The target is the HTH-type transcriptional regulator MhqR from Bacillota: MAENLSLKAFVVLMKSSKTIQERVKQDIQSYGMKTSEFAILETLFHKGRQTVRQISEAVLINTGSITYVIDKLETKGLLEREHCKEDRRVVYIQITNKGTELMQEIFPKHQQVIEDLFEGVSKEDMRVVIETLKKVGLKA

The starting binder is a nanobody: QLQLVESGGGLVQAGGSMRLSCAASRNIEFASVGWHRQAPGKQRELVAKIYRDDTEYADSVKGRFTISRDNTKNTVYLQMNSLKVEDTAVYYCAAIPGYSDDAYWGQGTQVTVSS

The site is mostly helical. At the start, the binder's CDR1 meets the target's Leu44 to Gly48 stretch, Phe107 and Pro108. CDR2 reaches target Gln111 and Glu115, while CDR3 lies against target Glu42, His46, Lys47 and His110. Numbering is sequential along each chain, not by an antibody scheme. Every structure, gain, loss and neutral effect here is computed rather than measured.

## Design 1: R26S+R52K+P97V

Bottom line on R26S+R52K+P97V: improved predicted binding. Binder Arg26 hydrogen-bonds to the backbone of target Leu44 and Phe45; the smaller serine bonds to that of His46 instead. Binder Asn27 now engages target Phe45, and binder Phe30 reaches target Gln104. Lysine keeps the salt bridge to target Glu115, and valine, like proline, rests on target His46. This design alone cannot divide the credit, and all three mutations enter the baseline.

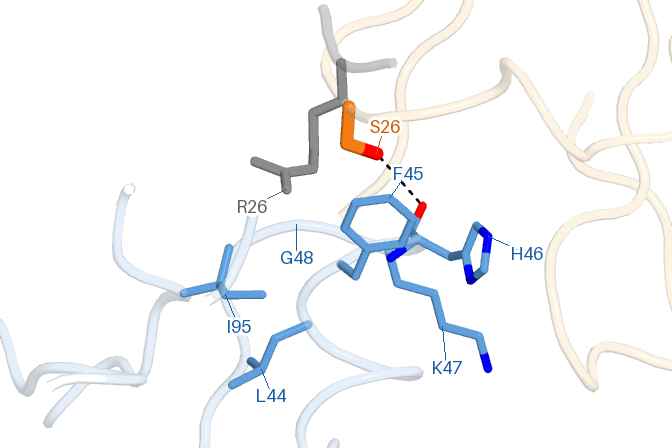
R26S near target Leu44 to Gly48, with the old side chain gray, the new one orange and target residues blue. Here and below, any dashes link polar atoms that lie close in one sampled model; some don't hold up in repeat predictions, and the text doesn't count them.

## Design 2: S26R+S100D

Due to S26R+S100D, the modelled interaction is undermined. Binder Asp100 gains a salt bridge to target Lys47, but arginine returns to its old backbone partners, and the new contacts of binder Asn27 and Phe30 disappear. The baseline stays.

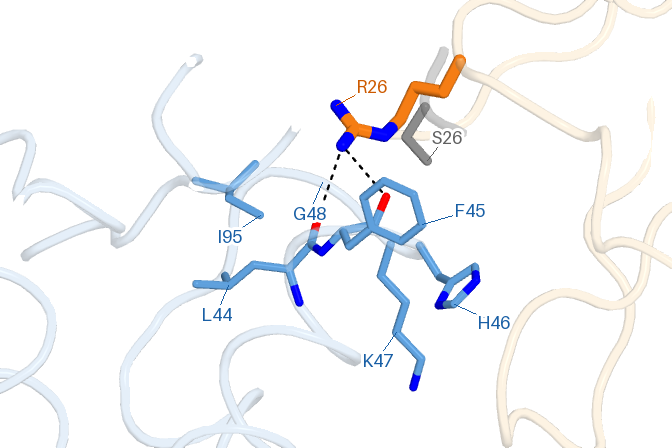
S26R beside target Leu44 to Gly48 and Ile95.

## Design 3: S100E

In the presence of S100E, predicted binding appears greatly diminished. Binder Ser100 only grazes target Lys47. Glutamate could in principle pair with that lysine, but the complex cannot be placed reliably, so no contacts explain the loss. Serine stays.

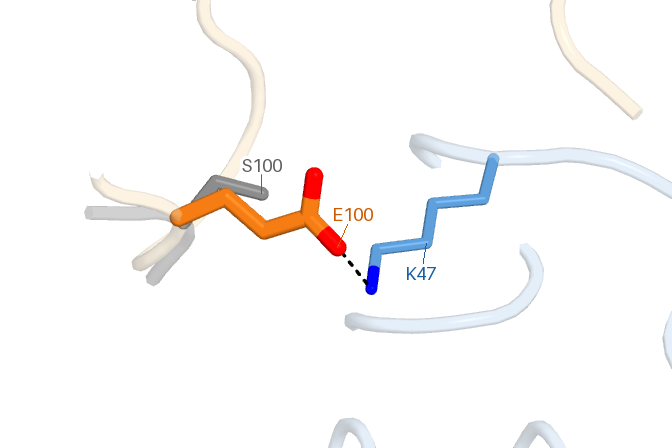
S100E with target Lys47.

## Design 4: S26R

Bottom line on S26R alone: poorer predicted binding. Arginine again bonds to the backbone of target Leu44 and Phe45, while binder Asn27 loses target Phe45 and binder Phe30 loses target Gln104. The long side chain seems to make its contacts at its neighbours' expense, and is not kept.

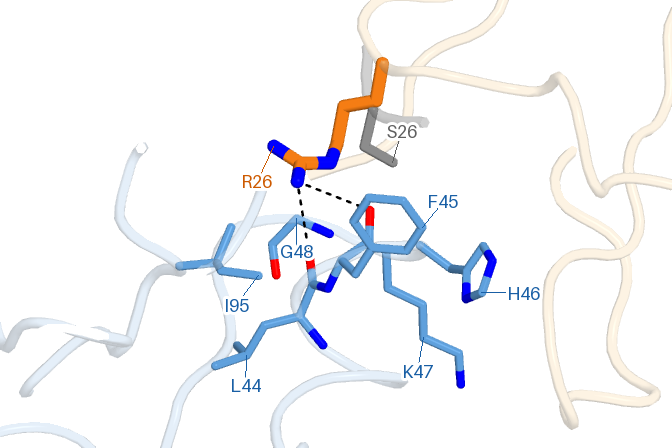
S26R with target Leu44, Phe45, Lys47 and Gly48.

## Design 5: N27F

Due to N27F, the computed interaction is weakened. Binder Asn27 lies against target Phe45 and hydrogen-bonds to its backbone. Phenylalanine's ring cannot make that bond and settles on target Gln104, which binder Phe30 no longer reaches. Asparagine stays.

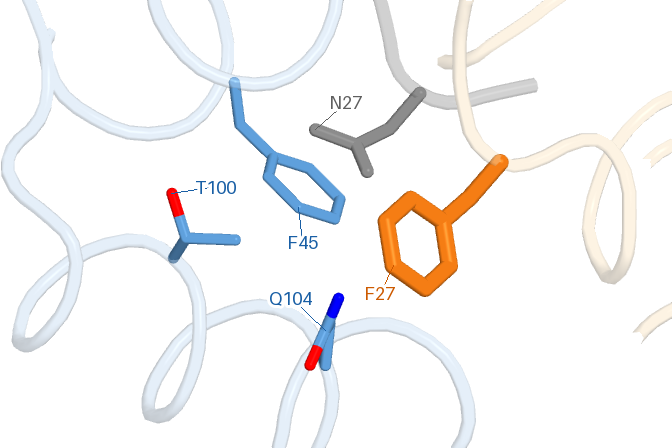
N27F among target Phe45, Thr100 and Gln104.

## Design 6: K52R

In the presence of K52R, predicted binding appears essentially unaffected. Either cation pairs with target Glu115. Arginine adds a hydrogen bond to target Gln112, perhaps offset by the lost salt bridge between binder Asp54 and target Lys123. The baseline keeps lysine.

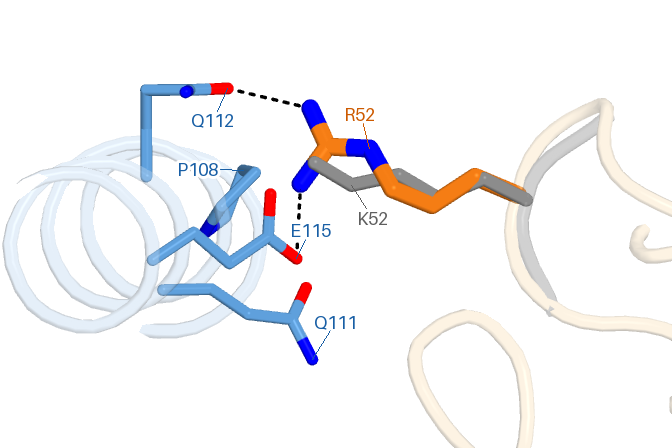
K52R near target Gln111, Gln112 and Glu115.

## Design 7: A31F

Bottom line on A31F: much poorer predicted binding. Neither side chain holds a lasting contact with the target, yet binder Leu2, Ser26 and Asn27 lose hydrogen bonds to the backbone of target Phe45 to Lys47. The bulky ring probably reshapes CDR1, and is dropped.

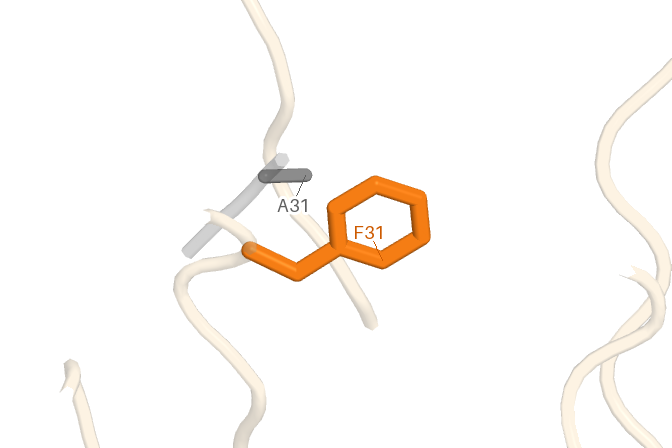
A31F, with no target residue near enough to draw.

## Design 8: E29Q

Due to E29Q, the modelled interaction is reinforced. Both side chains merely brush target Gln104, but binder Ser26 gains hydrogen bonds to the backbone of target Phe45 and Gly48. A like-charge approach between binder Lys49 and target Arg127 disappears, as does binder Asp54's bridge to target Lys123. Removing the charge may let CDR1 seat better. E29Q joins the baseline.

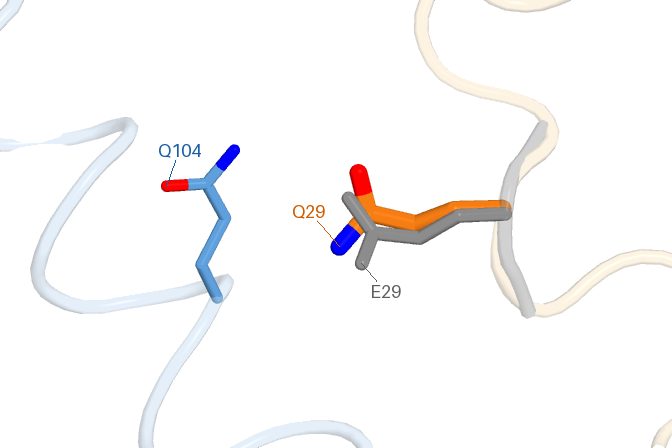
E29Q beside target Gln104.

## Design 9: F30L+S100D+Y104W

In the presence of F30L+S100D+Y104W, predicted binding appears diminished. Binder Phe30 nestles among target Phe45, Gln104, Phe107 and Pro108; of these, leucine retains only Pro108. Aspartate pairs with target Lys47, and tryptophan leans on that lysine as tyrosine does. Binder Ser26 also loses hydrogen bonds. Lost aromatic packing is a plausible cause, though not isolated. None of the three is kept.

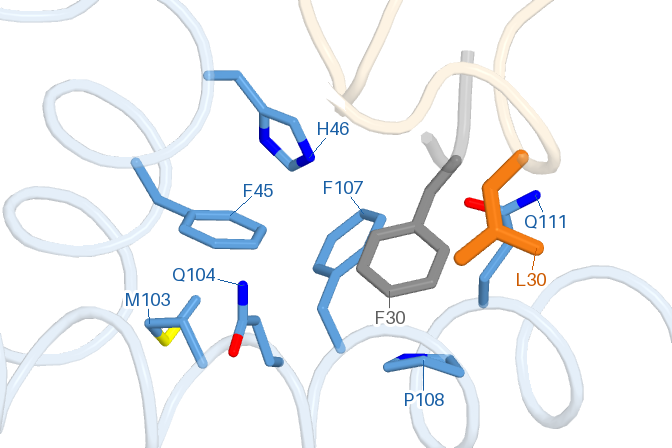
F30L among target Phe45, Gln104, Phe107 and Pro108.

## Design 10: S26D

Bottom line on S26D: far poorer predicted binding. Serine's bonds to the backbone of target Phe45, His46 and Gly48 vanish, and binder Gln1, Leu2 and Asn27 lose hydrogen bonds too. Aspartate finds no stable partner, perhaps because a carboxylate cannot donate hydrogen bonds and is repelled by backbone carbonyls. The baseline stays.

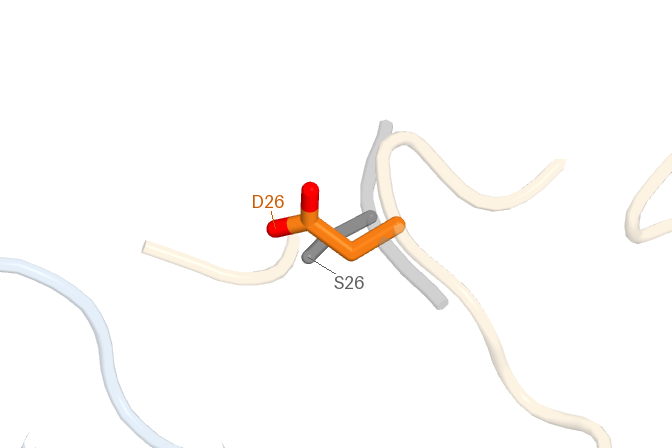
S26D with the old binder laid onto the new pose and no target residue near enough to draw.

## Design 11: S26R

Due to S26R, now alongside binder Gln29, the computed interaction is undermined. Arginine takes its familiar place on the target backbone, binder Asn27 again lets go of target Phe45, and binder Gln1 loses its bond to target Gln50. The mutation is dropped.

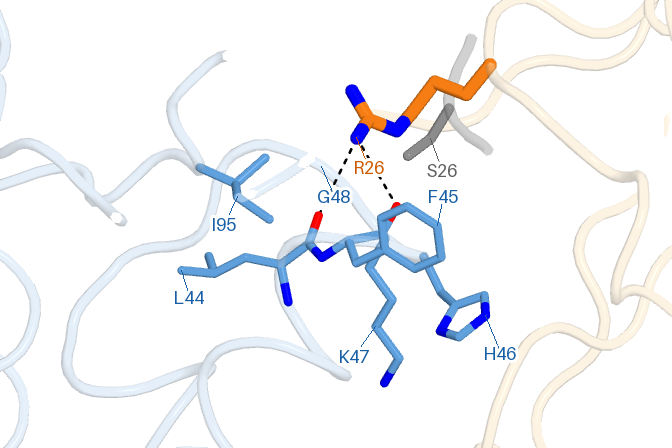
S26R against target Leu44 to Gly48.

## Design 12: I96L+D101L

In the presence of I96L+D101L, predicted binding appears enhanced. Binder position 96 has no persistent target contact either way, and position 101 trades a glancing approach to target Lys134 for one to Leu138. Leucine may suit that nonpolar neighbour, but the contacts explain little. Both mutations enter the baseline, their contributions unresolved.

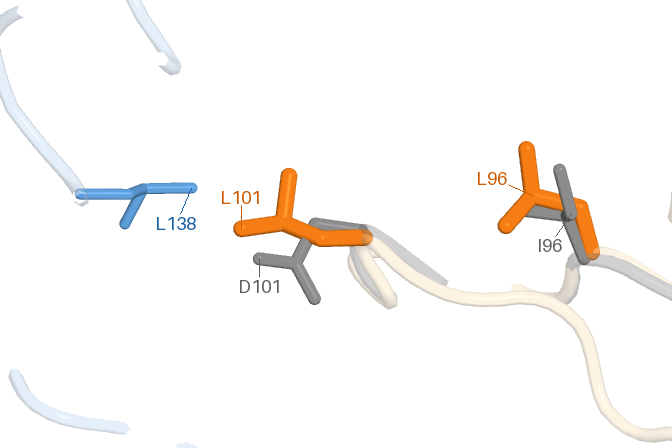
I96L+D101L with target Leu138.

## Design 13: V97Y

Bottom line on V97Y: much poorer predicted binding. Tyrosine still rests on target His46, and binder Tyr104 gains a hydrogen bond to target Lys47. However, binder Gln1, Ser26 and Asn27 lose bonds to target Gln50, Gly48 and Phe45, respectively, suggesting that the larger ring pushes them out of place. Valine stays.

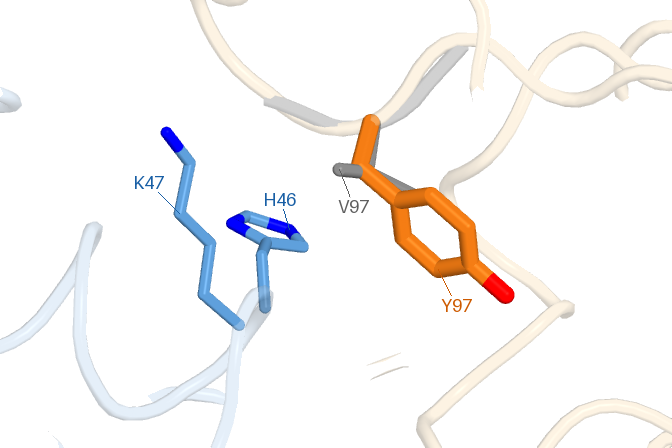
V97Y beside target His46 and Lys47.

## Design 14: N27I

Due to N27I, the modelled interaction is weakened. Isoleucine preserves the packing against target Phe45 but not the hydrogen bond to its backbone, and binder Ser26 and Gln29 lose bonds as well. As with phenylalanine, a nonpolar side chain seems a poor substitute here. Asparagine stays.

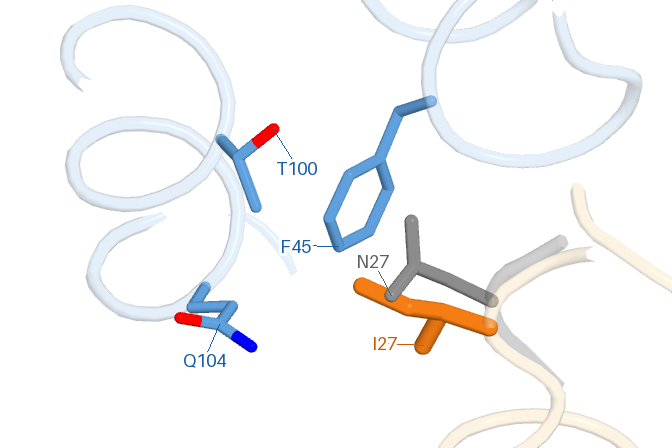
N27I near target Phe45, Thr100 and Gln104.

## Design 15: S26G

In the presence of S26G, predicted binding appears enhanced. Glycine gives up serine's hydrogen bonds and only skims target Phe45 to Gly48. Binder Asn27 loses its side-chain bond to target Phe45, although their backbones are hydrogen-bonded in this design. The lost contacts do not explain the gain; glycine may let the loop fit with less strain. S26G joins the baseline.

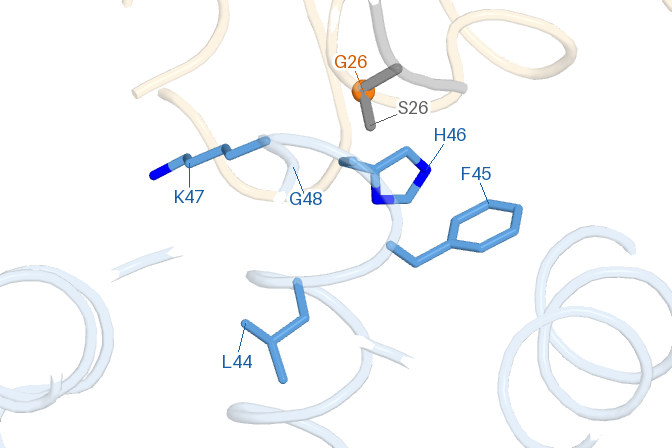
S26G alongside target Leu44 to Gly48.

## Design 16: G98L

Bottom line on G98L: poorer predicted binding. Where glycine makes only faint contact, leucine reaches target Phe107 and Ile114. Binder Tyr99, however, loses its packing against target Phe38 and its backbone hydrogen bond to target Glu42. The added bulk probably displaces it, and glycine stays.

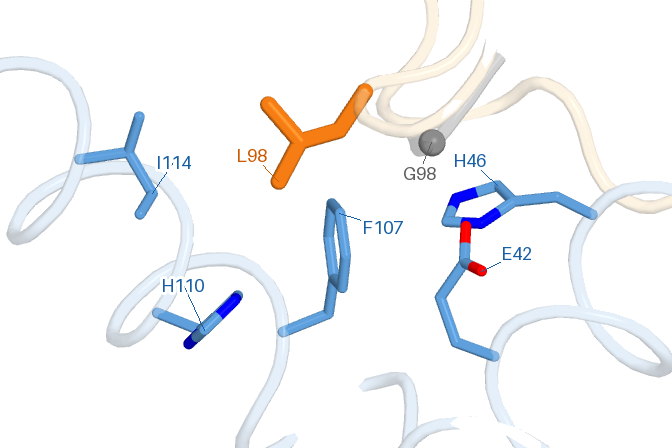
G98L among target Glu42, His46, Phe107 and Ile114.

## Design 17: G26L+G98F

Due to G26L+G98F, the computed interaction is severely undermined. Replacing lightly touching glycines, leucine meets target Lys47 and phenylalanine meets target Phe107, Gln111 and Ile114. Meanwhile binder Asn27 loses target Phe45, and binder Phe30 loses target Gln104. New salt bridges to target Lys123 do not compensate. Either mutation could be responsible, and neither is kept.

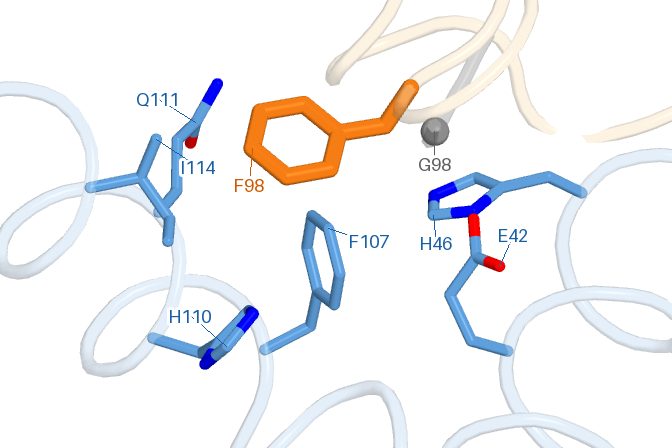
G98F near target Phe107, Gln111 and Ile114.

## The resulting binder

Design 15 is the best overall, with far better predicted binding than the start. It carries R26G+E29Q+R52K+I96L+P97V+D101L: QLQLVESGGGLVQAGGSMRLSCAASGNIQFASVGWHRQAPGKQRELVAKIYKDDTEYADSVKGRFTISRDNTKNTVYLQMNSLKVEDTAVYYCAALVGYSLDAYWGQGTQVTVSS

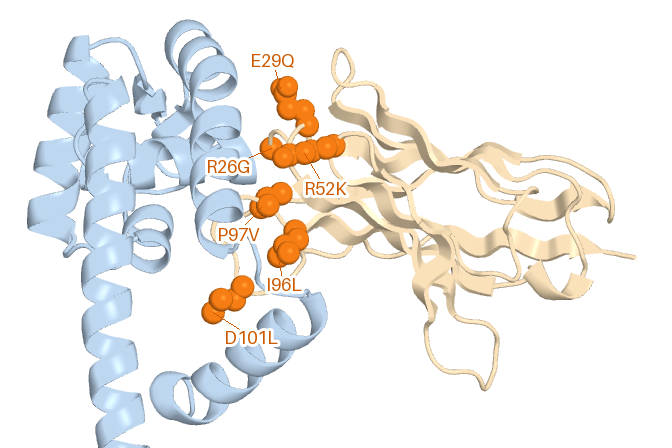
The final complex, with the target pale blue, the binder pale orange and side chains that differ from the start as orange spheres.

## What MhqR wants

The predictions favor a binder that fits closely along the target backbone around Phe45 to Lys47, held by binder Leu2 and Asn27. In CDR1 they favor glycine at 26, with serine next, asparagine at 27 and neutral glutamine at 29. The ring of binder Phe30 appears well suited to target Phe45, Phe107 and Pro108.

In CDR2, binder Tyr51 bonds to target Gln111 and Glu115, and either lysine or arginine at 52 supplies the salt bridge. In CDR3, the models favor compact Val97 against target His46 and, as a pair, leucines at 96 and 101. Binder Tyr99 covers target Phe38, Glu42 and His110, while binder Tyr104 holds target Lys47.

On the binder, the predictions disfavor arginine or aspartate at 26, nonpolar replacements at 27, bulk at 31, 97 or 98, and glutamate at 100. A larger side chain here often gains contacts of its own while costing its neighbours theirs.